The starting design was an antibody Fv, modelled against a DUF5655 domain-containing protein from Bacillales. It sat across a helix and the neighboring strands of the target, with the light chain making most of the contact.

Target sequence: MKYSQREFSLELKELIKDTEQSFCAYNKVLLNEYGSIFTNINKKLVLELKKLGKDPFEPNFYSFVSVEIELDKITKVKIEVPIWKTKAYFKGIPLPQNIPGGQVFGKLITLEVAKDVMKEFIEDNSK

Starting design: VH: QVQLTESGPGLVAPSQSLSITCTVSGFSLTNYRVHWVRQPPGKGLEWLVVIETDGAKYYNSALKSRLSISKDNSKSQVFLKMNSLQTDDTAMYYCARNLYMDYWGQGTTLTVSS VL: DIELTQSPATLSVTPGDSVSLSCRASQSVRFRLHWYQQKSHESPRLLIKYIEIDESGIPSRFSGSGSGTDFTLSINSVETEDFGMYFCQQHYSPENTFGGGTKLEIK

The two are predicted to dock like this:
Amino acid sequence: MKYSQREFSLELKELIKDTEQSFCAYNKVLLNEYGSIFTNINKKLVLELKKLGKDPFEPNFYSFVSVEIELDKITKVKIEVPIWKTKAYFKGIPLPQNIPGGQVFGKLITLEVAKDVMKEFIEDNSK
Amino acid sequence: QVQLTESGPGLVAPSQSLSITCTVSGFSLTNYRVHWVRQPPGKGLEWLVVIETDGAKYYNSALKSRLSISKDNSKSQVFLKMNSLQTDDTAMYYCARNLYMDYWGQGTTLTVSS
Amino acid sequence: DIELTQSPATLSVTPGDSVSLSCRASQSVRFRLHWYQQKSHESPRLLIKYIEIDESGIPSRFSGSGSGTDFTLSINSVETEDFGMYFCQQHYSPENTFGGGTKLEIK
Repeated sequence: MKYSQREFSLELKELIKDTEQSFCAYNKVLLNEYGSIFTNINKKLVLELKKLGKDPFEPNFYSFVSVEIELDKITKVKIEVPIWKTKAYFKGIPLPQNIPGGQVFGKLITLEVAKDVMKEFIEDNSK
Repeated sequence: QVQLTESGPGLVAPSQSLSITCTVSGFSLTNYRVHWVRQPPGKGLEWLVVIETDGAKYYNSALKSRLSISKDNSKSQVFLKMNSLQTDDTAMYYCARNLYMDYWGQGTTLTVSS
Repeated sequence: DIELTQSPATLSVTPGDSVSLSCRASQSVRFRLHWYQQKSHESPRLLIKYIEIDESGIPSRFSGSGSGTDFTLSINSVETEDFGMYFCQQHYSPENTFGGGTKLEIK
């Protein structure tokens, strides 16, 4: 779901935080379900919520879940599942930071899409 | 750098067999599935076959009787064979990796003509 | 197999227009639908995975939406480099399928 700067409200900020917390909880569910399966094949499942930036309404904020499977000490496969990501634009052109006359846009992941992606990636790599 | 590179004969006569090789680098065939996809001139994409990390294989059911796929993990190569070629098998042949095909080769042209 | 029907077959637009491309599945593919761009004489390029997740390096003017059987690729303010073919693909079944494609061309 895309959001323009006009839609950056306390309600949206709360929705972003609630979505991030839902993924923290879901990480535990996936570890309970799949953790031992990977250990039994000498692999390690690592799930982590990460954030880049402090304010979700500033440009270049990025929160995501990192799903990583350690195949051995040096070989890993991973996927980053974005939760909330912002970018600054001026007349449709992406900018490194916002400027006068520019706008910040955000994109929030659909919760069920993100959960399906995480589970499928984990199942695909559990063989 | 993830790369896939197709190599094949270019021109083949009707009724003969095709062998095409996909050589990969930047990843292991034990970690990623590889697909073959073709595109006839001026037409859309047609999925042909996938070989899974564990060697399981799934085929386009319309073409299954003419297709085979294999791989050599140690050589980083995937092999496509197609028998009983016809002129309508003329196409660009691509290999691509993963569930959603995040990397594609540049393709190799096969022309089936007498 | 699962058939994917893309419409329209051709969209003729002027740069700056916003467009929507449709992909409809013959049965539910849940969230396992992806979008590709193919420019003339190039290999396909992944744009959107799992309905709505942008691939790295894809311009933000591209977005995906939909669920189950009905999916849309939207391009907000088409640029000249966007002209080409667009394909949807599903992997819900082991036998993957592509849609027939939509050609985006200059008006």

All structures and effects described here were computed predictions of the interface, not measurements. Numbering runs sequentially along each chain, without an antibody scheme. Binder residues are labeled heavy or light, and the rest belong to the target.

The target's helix offered the acids Asp116, Glu120 and Asp124, which paired with light Arg30, light Arg32 and heavy Arg33. Light Tyr50 lay against Val117 and Glu120, light Ile53 against Pro82 and Ile109, and heavy Asn31 and Tyr32 against Leu71 and Val77, respectively. Each design was compared with the best so far, called the reference.

The first design had histidine in place of light Phe31, which had rested on Glu112, Val113 and Asp116, and alanine in place of light Ile51, which had no steady contact. For this variant, the interface was predicted to bind far better, and it became the reference. The pose shifted: light His31 hydrogen-bonded to Glu120, light Arg30 and Arg32 gained salt bridges to Glu120 and Glu123, respectively, and heavy Arg33 lost its bridge to Asp124. A hydrogen-bonding ring plausibly suited the acidic helix, but neither mutation was tested alone.

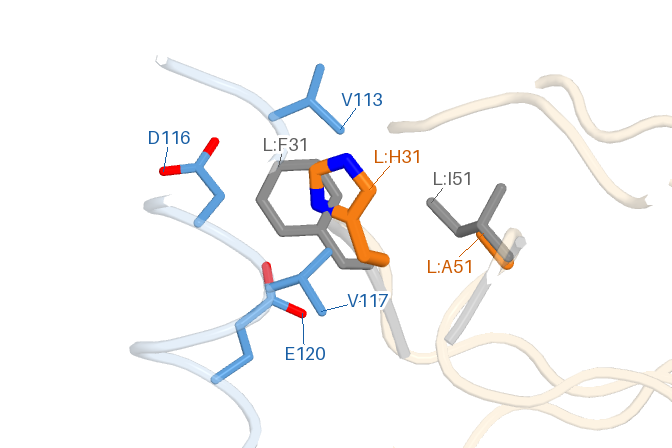
Histidine in place of light Phe31 and alanine in place of light Ile51 near Asp116, Val117 and Glu120, with the old binder laid onto the new pose (old side chains gray, new ones orange, target residues blue). Each close-up shows one of several predicted models, with close polar atoms joined by dashes; a bond that most other predictions lack is treated as absent in the text.

Next came lysine in place of heavy Tyr32, which lay on Thr75 and Val77, and valine in place of light Ile53, which lay on Ile79 and Val117. Our model estimated that the pair greatly diminished binding. The lysine only grazed Val77, and the valine no longer reached Val117. Either loss of hydrophobic contact could have been responsible.

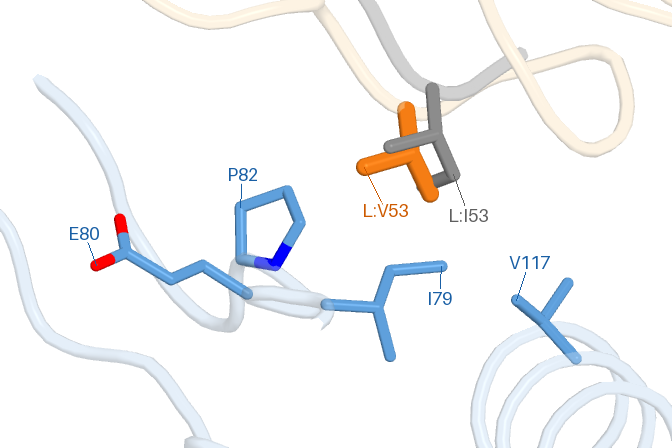
Valine in place of light Ile53, with Ile79, Pro82 and Val117.

Light Tyr50 now touched Ile79, Val117, Glu120 and Phe121 and hydrogen-bonded to Asp124. Phenylalanine in its place was classified as affinity-reducing in the prediction. The ring kept most of its neighbors, but the bond to Asp124 vanished, as did the packing of light His91 against that residue. The hydroxyl apparently anchored the ring to the acid.

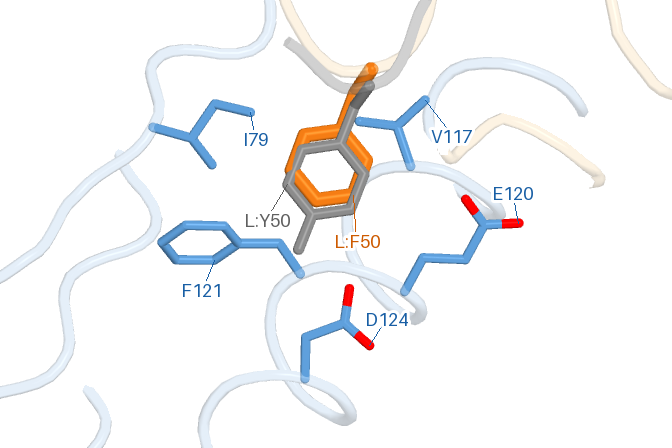
Phenylalanine in place of light Tyr50, with Val117, Glu120, Phe121 and Asp124.

Another design put leucine in place of light Tyr50, the ring spanning Ile79 to Asp124. This was computed to be strongly unfavorable for binding. The model could not place the binder with confidence, so no new contacts could be read. Presumably a short aliphatic chain replaced neither the ring nor its hydroxyl.

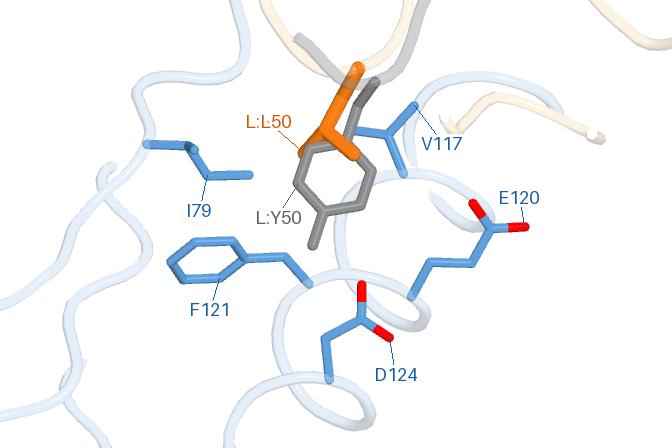
Leucine in place of light Tyr50, with Ile79, Val117, Phe121 and Asp124.

The heavy chain then received phenylalanine in place of Tyr32, whose neighbors were Thr75 and Val77. With this mutation, predicted binding improved, and the design became the reference. Heavy Phe32 kept both contacts and added Leu71, although light Tyr50 slipped off Ile79. This largely hydrophobic patch seemed to prefer a side chain with no polar tip.

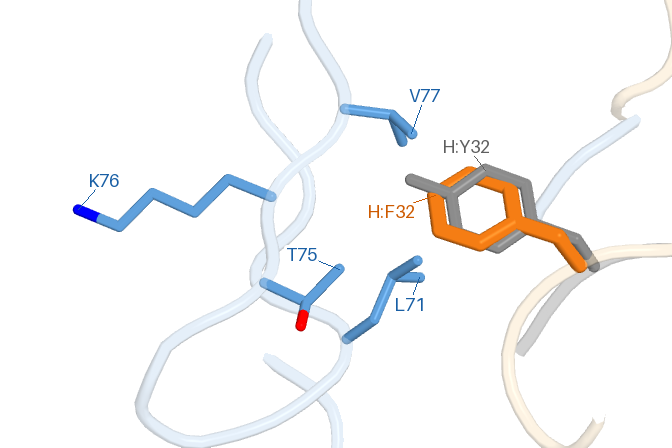
Phenylalanine in place of heavy Tyr32, with Leu71, Thr75 and Val77.

The following design had tyrosine back in place of heavy Phe32, on the Leu71 patch, and arginine in place of light Tyr50, the partner of Asp124. Together they were expected to make binding much weaker. Heavy Tyr32 lost Leu71. Light Arg50 formed a salt bridge with Asp124 but left Glu120, and light Arg32 lost its bridge to Glu120. Undoing the previous gain probably explained part of the drop.

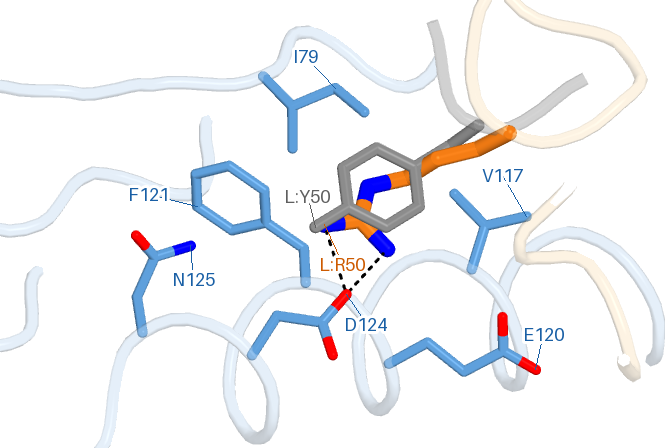
Arginine in place of light Tyr50, with Val117, Glu120, Phe121 and Asp124.

Glycine was then put in place of both heavy Asn31, which touched Leu71 and hydrogen-bonded to Asp72, and heavy Arg33, which only brushed Asp124. For this variant, the modelled interface bound worse. Heavy Gly31 hardly reached Leu71, and heavy Gly33 made no steady contact. The missing Asp72 bond or a more flexible loop could have been the cause.

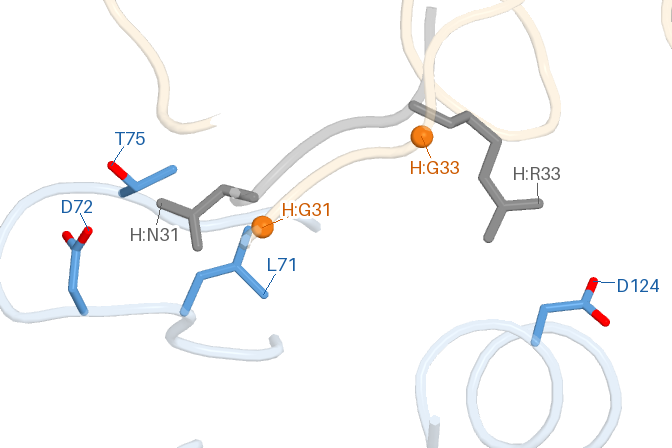
Glycine in place of heavy Asn31 and Arg33, with Leu71, Asp72 and Asp124.

The next design carried histidine in place of heavy Leu99, which rested on Asp124, and tryptophan in place of light Glu52, by now only skimming Ile109 and Val113. Our model estimated that these mutations boosted binding, and both entered the reference. Light Trp52 spread over Val81, Pro82, Ile109, Val113, Ala114 and Val117, while heavy His99 hydrogen-bonded to the backbone of Asp124. A large ring likely suited that nonpolar surface better than a carboxylate, though the histidine may have shared the credit.

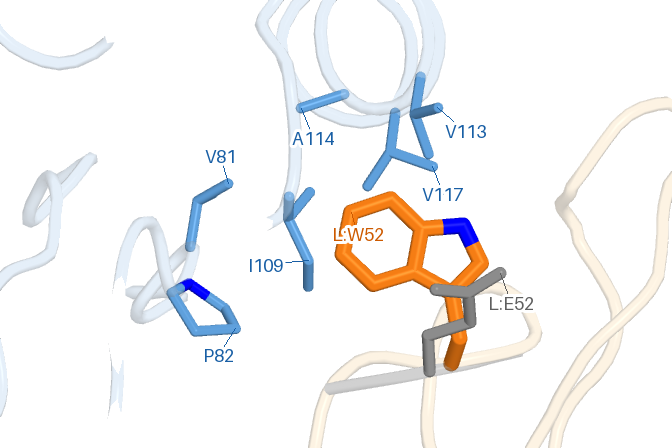
Tryptophan in place of light Glu52, with Val81, Pro82, Ile109, Val113 and Val117.

Arginine was tried in place of both heavy Asn31 and light Tyr50, the hydrogen-bond partners of Asp72 and Asp124, respectively. The prediction classed this mutant as strongly affinity-reducing. Each arginine formed a salt bridge with its acid, but heavy Arg31 also approached the like-charged Lys43. Heavy Phe32 lost Leu71, and light Arg32 again lost its Glu120 bridge. The new ion pairs apparently did not repay the disruption around them.

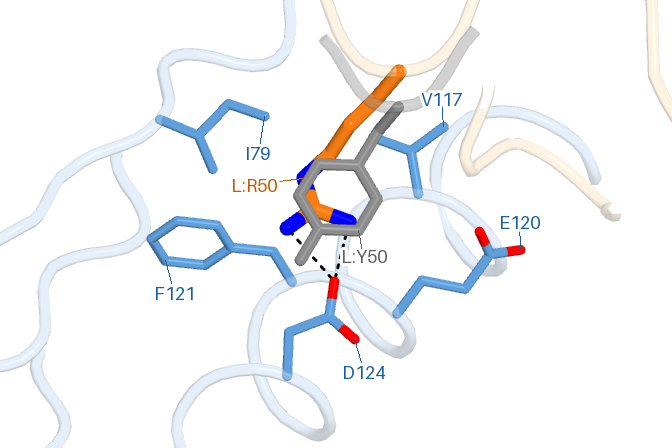
Arginine in place of light Tyr50, with Ile79, Glu120, Phe121 and Asp124.

Then came leucine in place of heavy Phe32, which covered Leu71, Thr75 and Val77, and asparagine in place of heavy Tyr100, which touched Phe121. The pair was predicted to be roughly neutral for binding, and the reference stood. The leucine kept only Leu71, and the asparagine had no steady partner. The contacts did not explain why these losses cost so little.

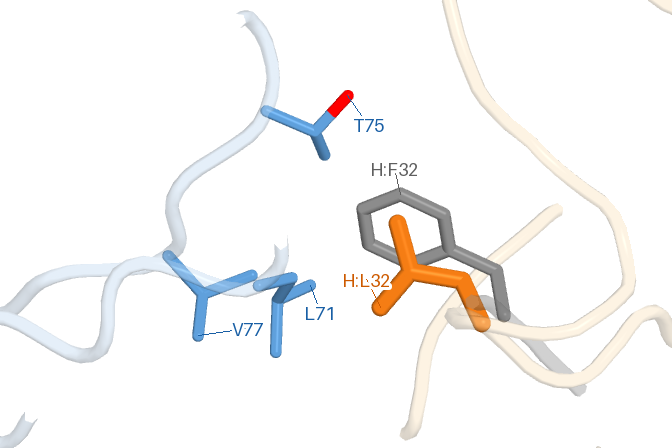
Leucine in place of heavy Phe32, with Leu71, Thr75 and Val77.

Light Tyr50 and light His91 both hydrogen-bonded to Asp124, and one design put histidine in place of the former and aspartate in place of the latter. With these mutations, computed binding weakened sharply. Light His50 touched only Val117, light Asp91 sat close to Asp124, and light His31 and Arg32 lost bonds to Glu120. Lost packing and repulsion between the acids probably both contributed.

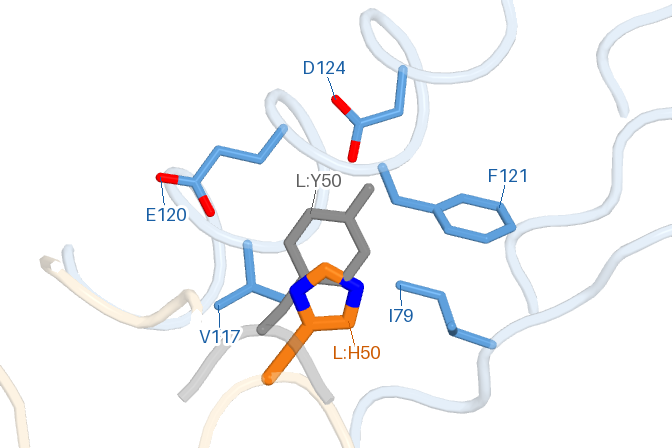
Histidine in place of light Tyr50, with Val117, Glu120 and Asp124.

Another design had glutamate in place of heavy Asn98, which grazed Val77, and serine in place of light Ile53, which lay on Ile79, Val81 and Val117. Adding these was expected to make binding far weaker. The glutamate made only glancing contacts. The serine hydrogen-bonded to the backbone of Glu80 but lost both valines, and neighboring light Trp52 lost Val81. As with valine earlier, a smaller residue may have underfilled this spot, though neither mutation was isolated.

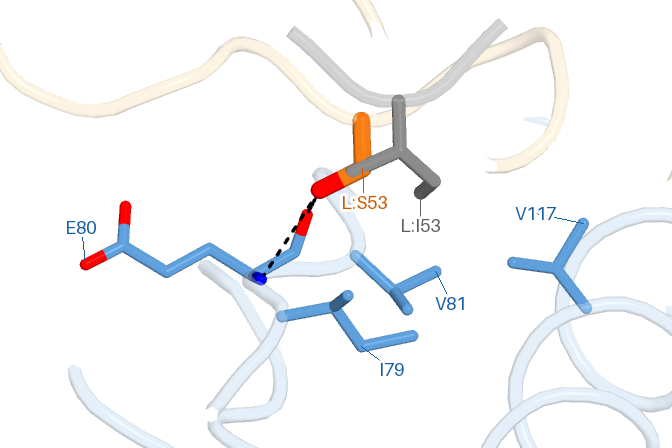
Serine in place of light Ile53, with Ile79, Glu80, Val81 and Val117.

Arginine was also tested alone in place of light Tyr50, which lay along Val117, Glu120, Phe121 and Asp124. For this variant, the interface was predicted to bind worse. The Asp124 salt bridge formed again, but light Arg32 lost its bridge to Glu120, and light Lys49 let go of Lys78 and Ile79. Even a complementary charge seemed unable to replace the way tyrosine fitted among its neighbors.

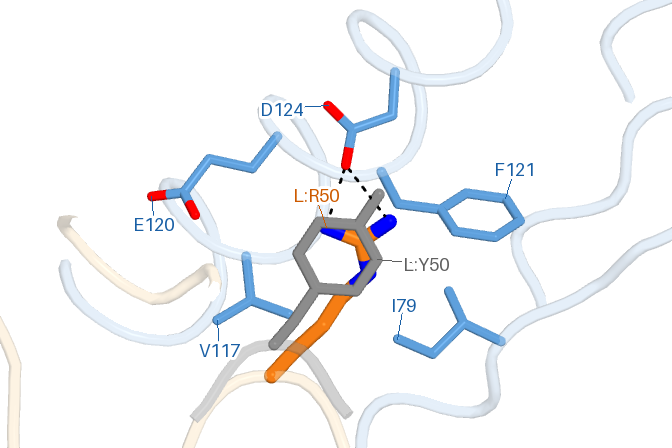
Arginine in place of light Tyr50, with Val117, Glu120, Phe121 and Asp124.

The next mutations were tyrosine in place of light Arg32, which bridged Glu120, Glu123 and Asp124, and glutamate back in place of light Trp52, which covered the surface around Ile109. Our model estimated that they greatly diminished binding. The pose shifted, and light Tyr32 merely rested on Glu120. Light Glu52 hydrogen-bonded to Thr110 but kept only Ile109 and Val113 from the earlier packing. Losing both charge pairing and hydrophobic cover was the likely reason.

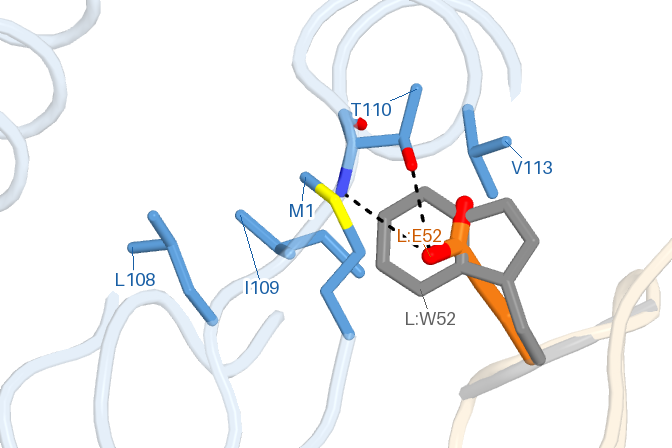
Glutamate in place of light Trp52, with Ile109, Thr110 and Val113, and the old binder laid onto the new pose.

The best design overall therefore carried light His31, Ala51 and Trp52 with heavy Phe32 and His99. It had a confidently modelled interface and was predicted to bind far better than the start.

Final design: VH: QVQLTESGPGLVAPSQSLSITCTVSGFSLTNFRVHWVRQPPGKGLEWLVVIETDGAKYYNSALKSRLSISKDNSKSQVFLKMNSLQTDDTAMYYCARNHYMDYWGQGTTLTVSS VL: DIELTQSPATLSVTPGDSVSLSCRASQSVRHRLHWYQQKSHESPRLLIKYAWIDESGIPSRFSGSGSGTDFTLSINSVETEDFGMYFCQQHYSPENTFGGGTKLEIK

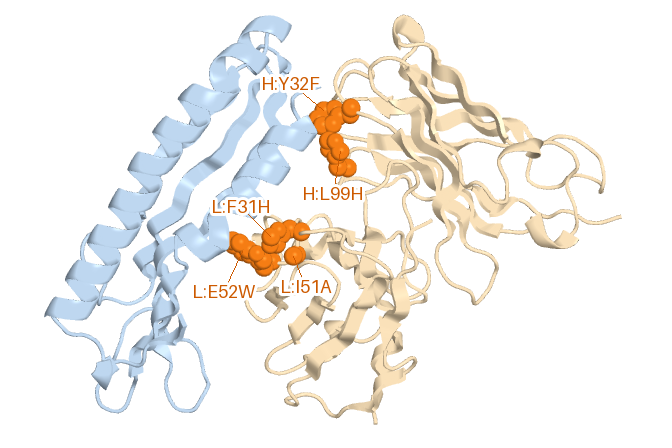
The whole final complex, with the target pale blue, the binder pale orange and the side chains that differ from the start as orange spheres.

Against the target's acidic Glu120, Glu123 and Asp124, the predictions favored positive charges and hydrogen-bond donors: arginine at light 30 and 32, and histidine at light 31, light 91 and heavy 99. Light 50 needed tyrosine, whose ring lay on Val117 and Phe121 while its hydroxyl reached Asp124. On the hydrophobic surfaces, they favored tryptophan at light 52, isoleucine at light 53 and a nonpolar residue such as phenylalanine at heavy 32, beside an asparagine at heavy 31 for Asp72. Many of these preferences rested on paired mutations or on contacts alone. The predictions argued against replacing light Tyr50, shrinking light Ile53, placing an acid beside Asp124, or putting charges on the hydrophobic patches.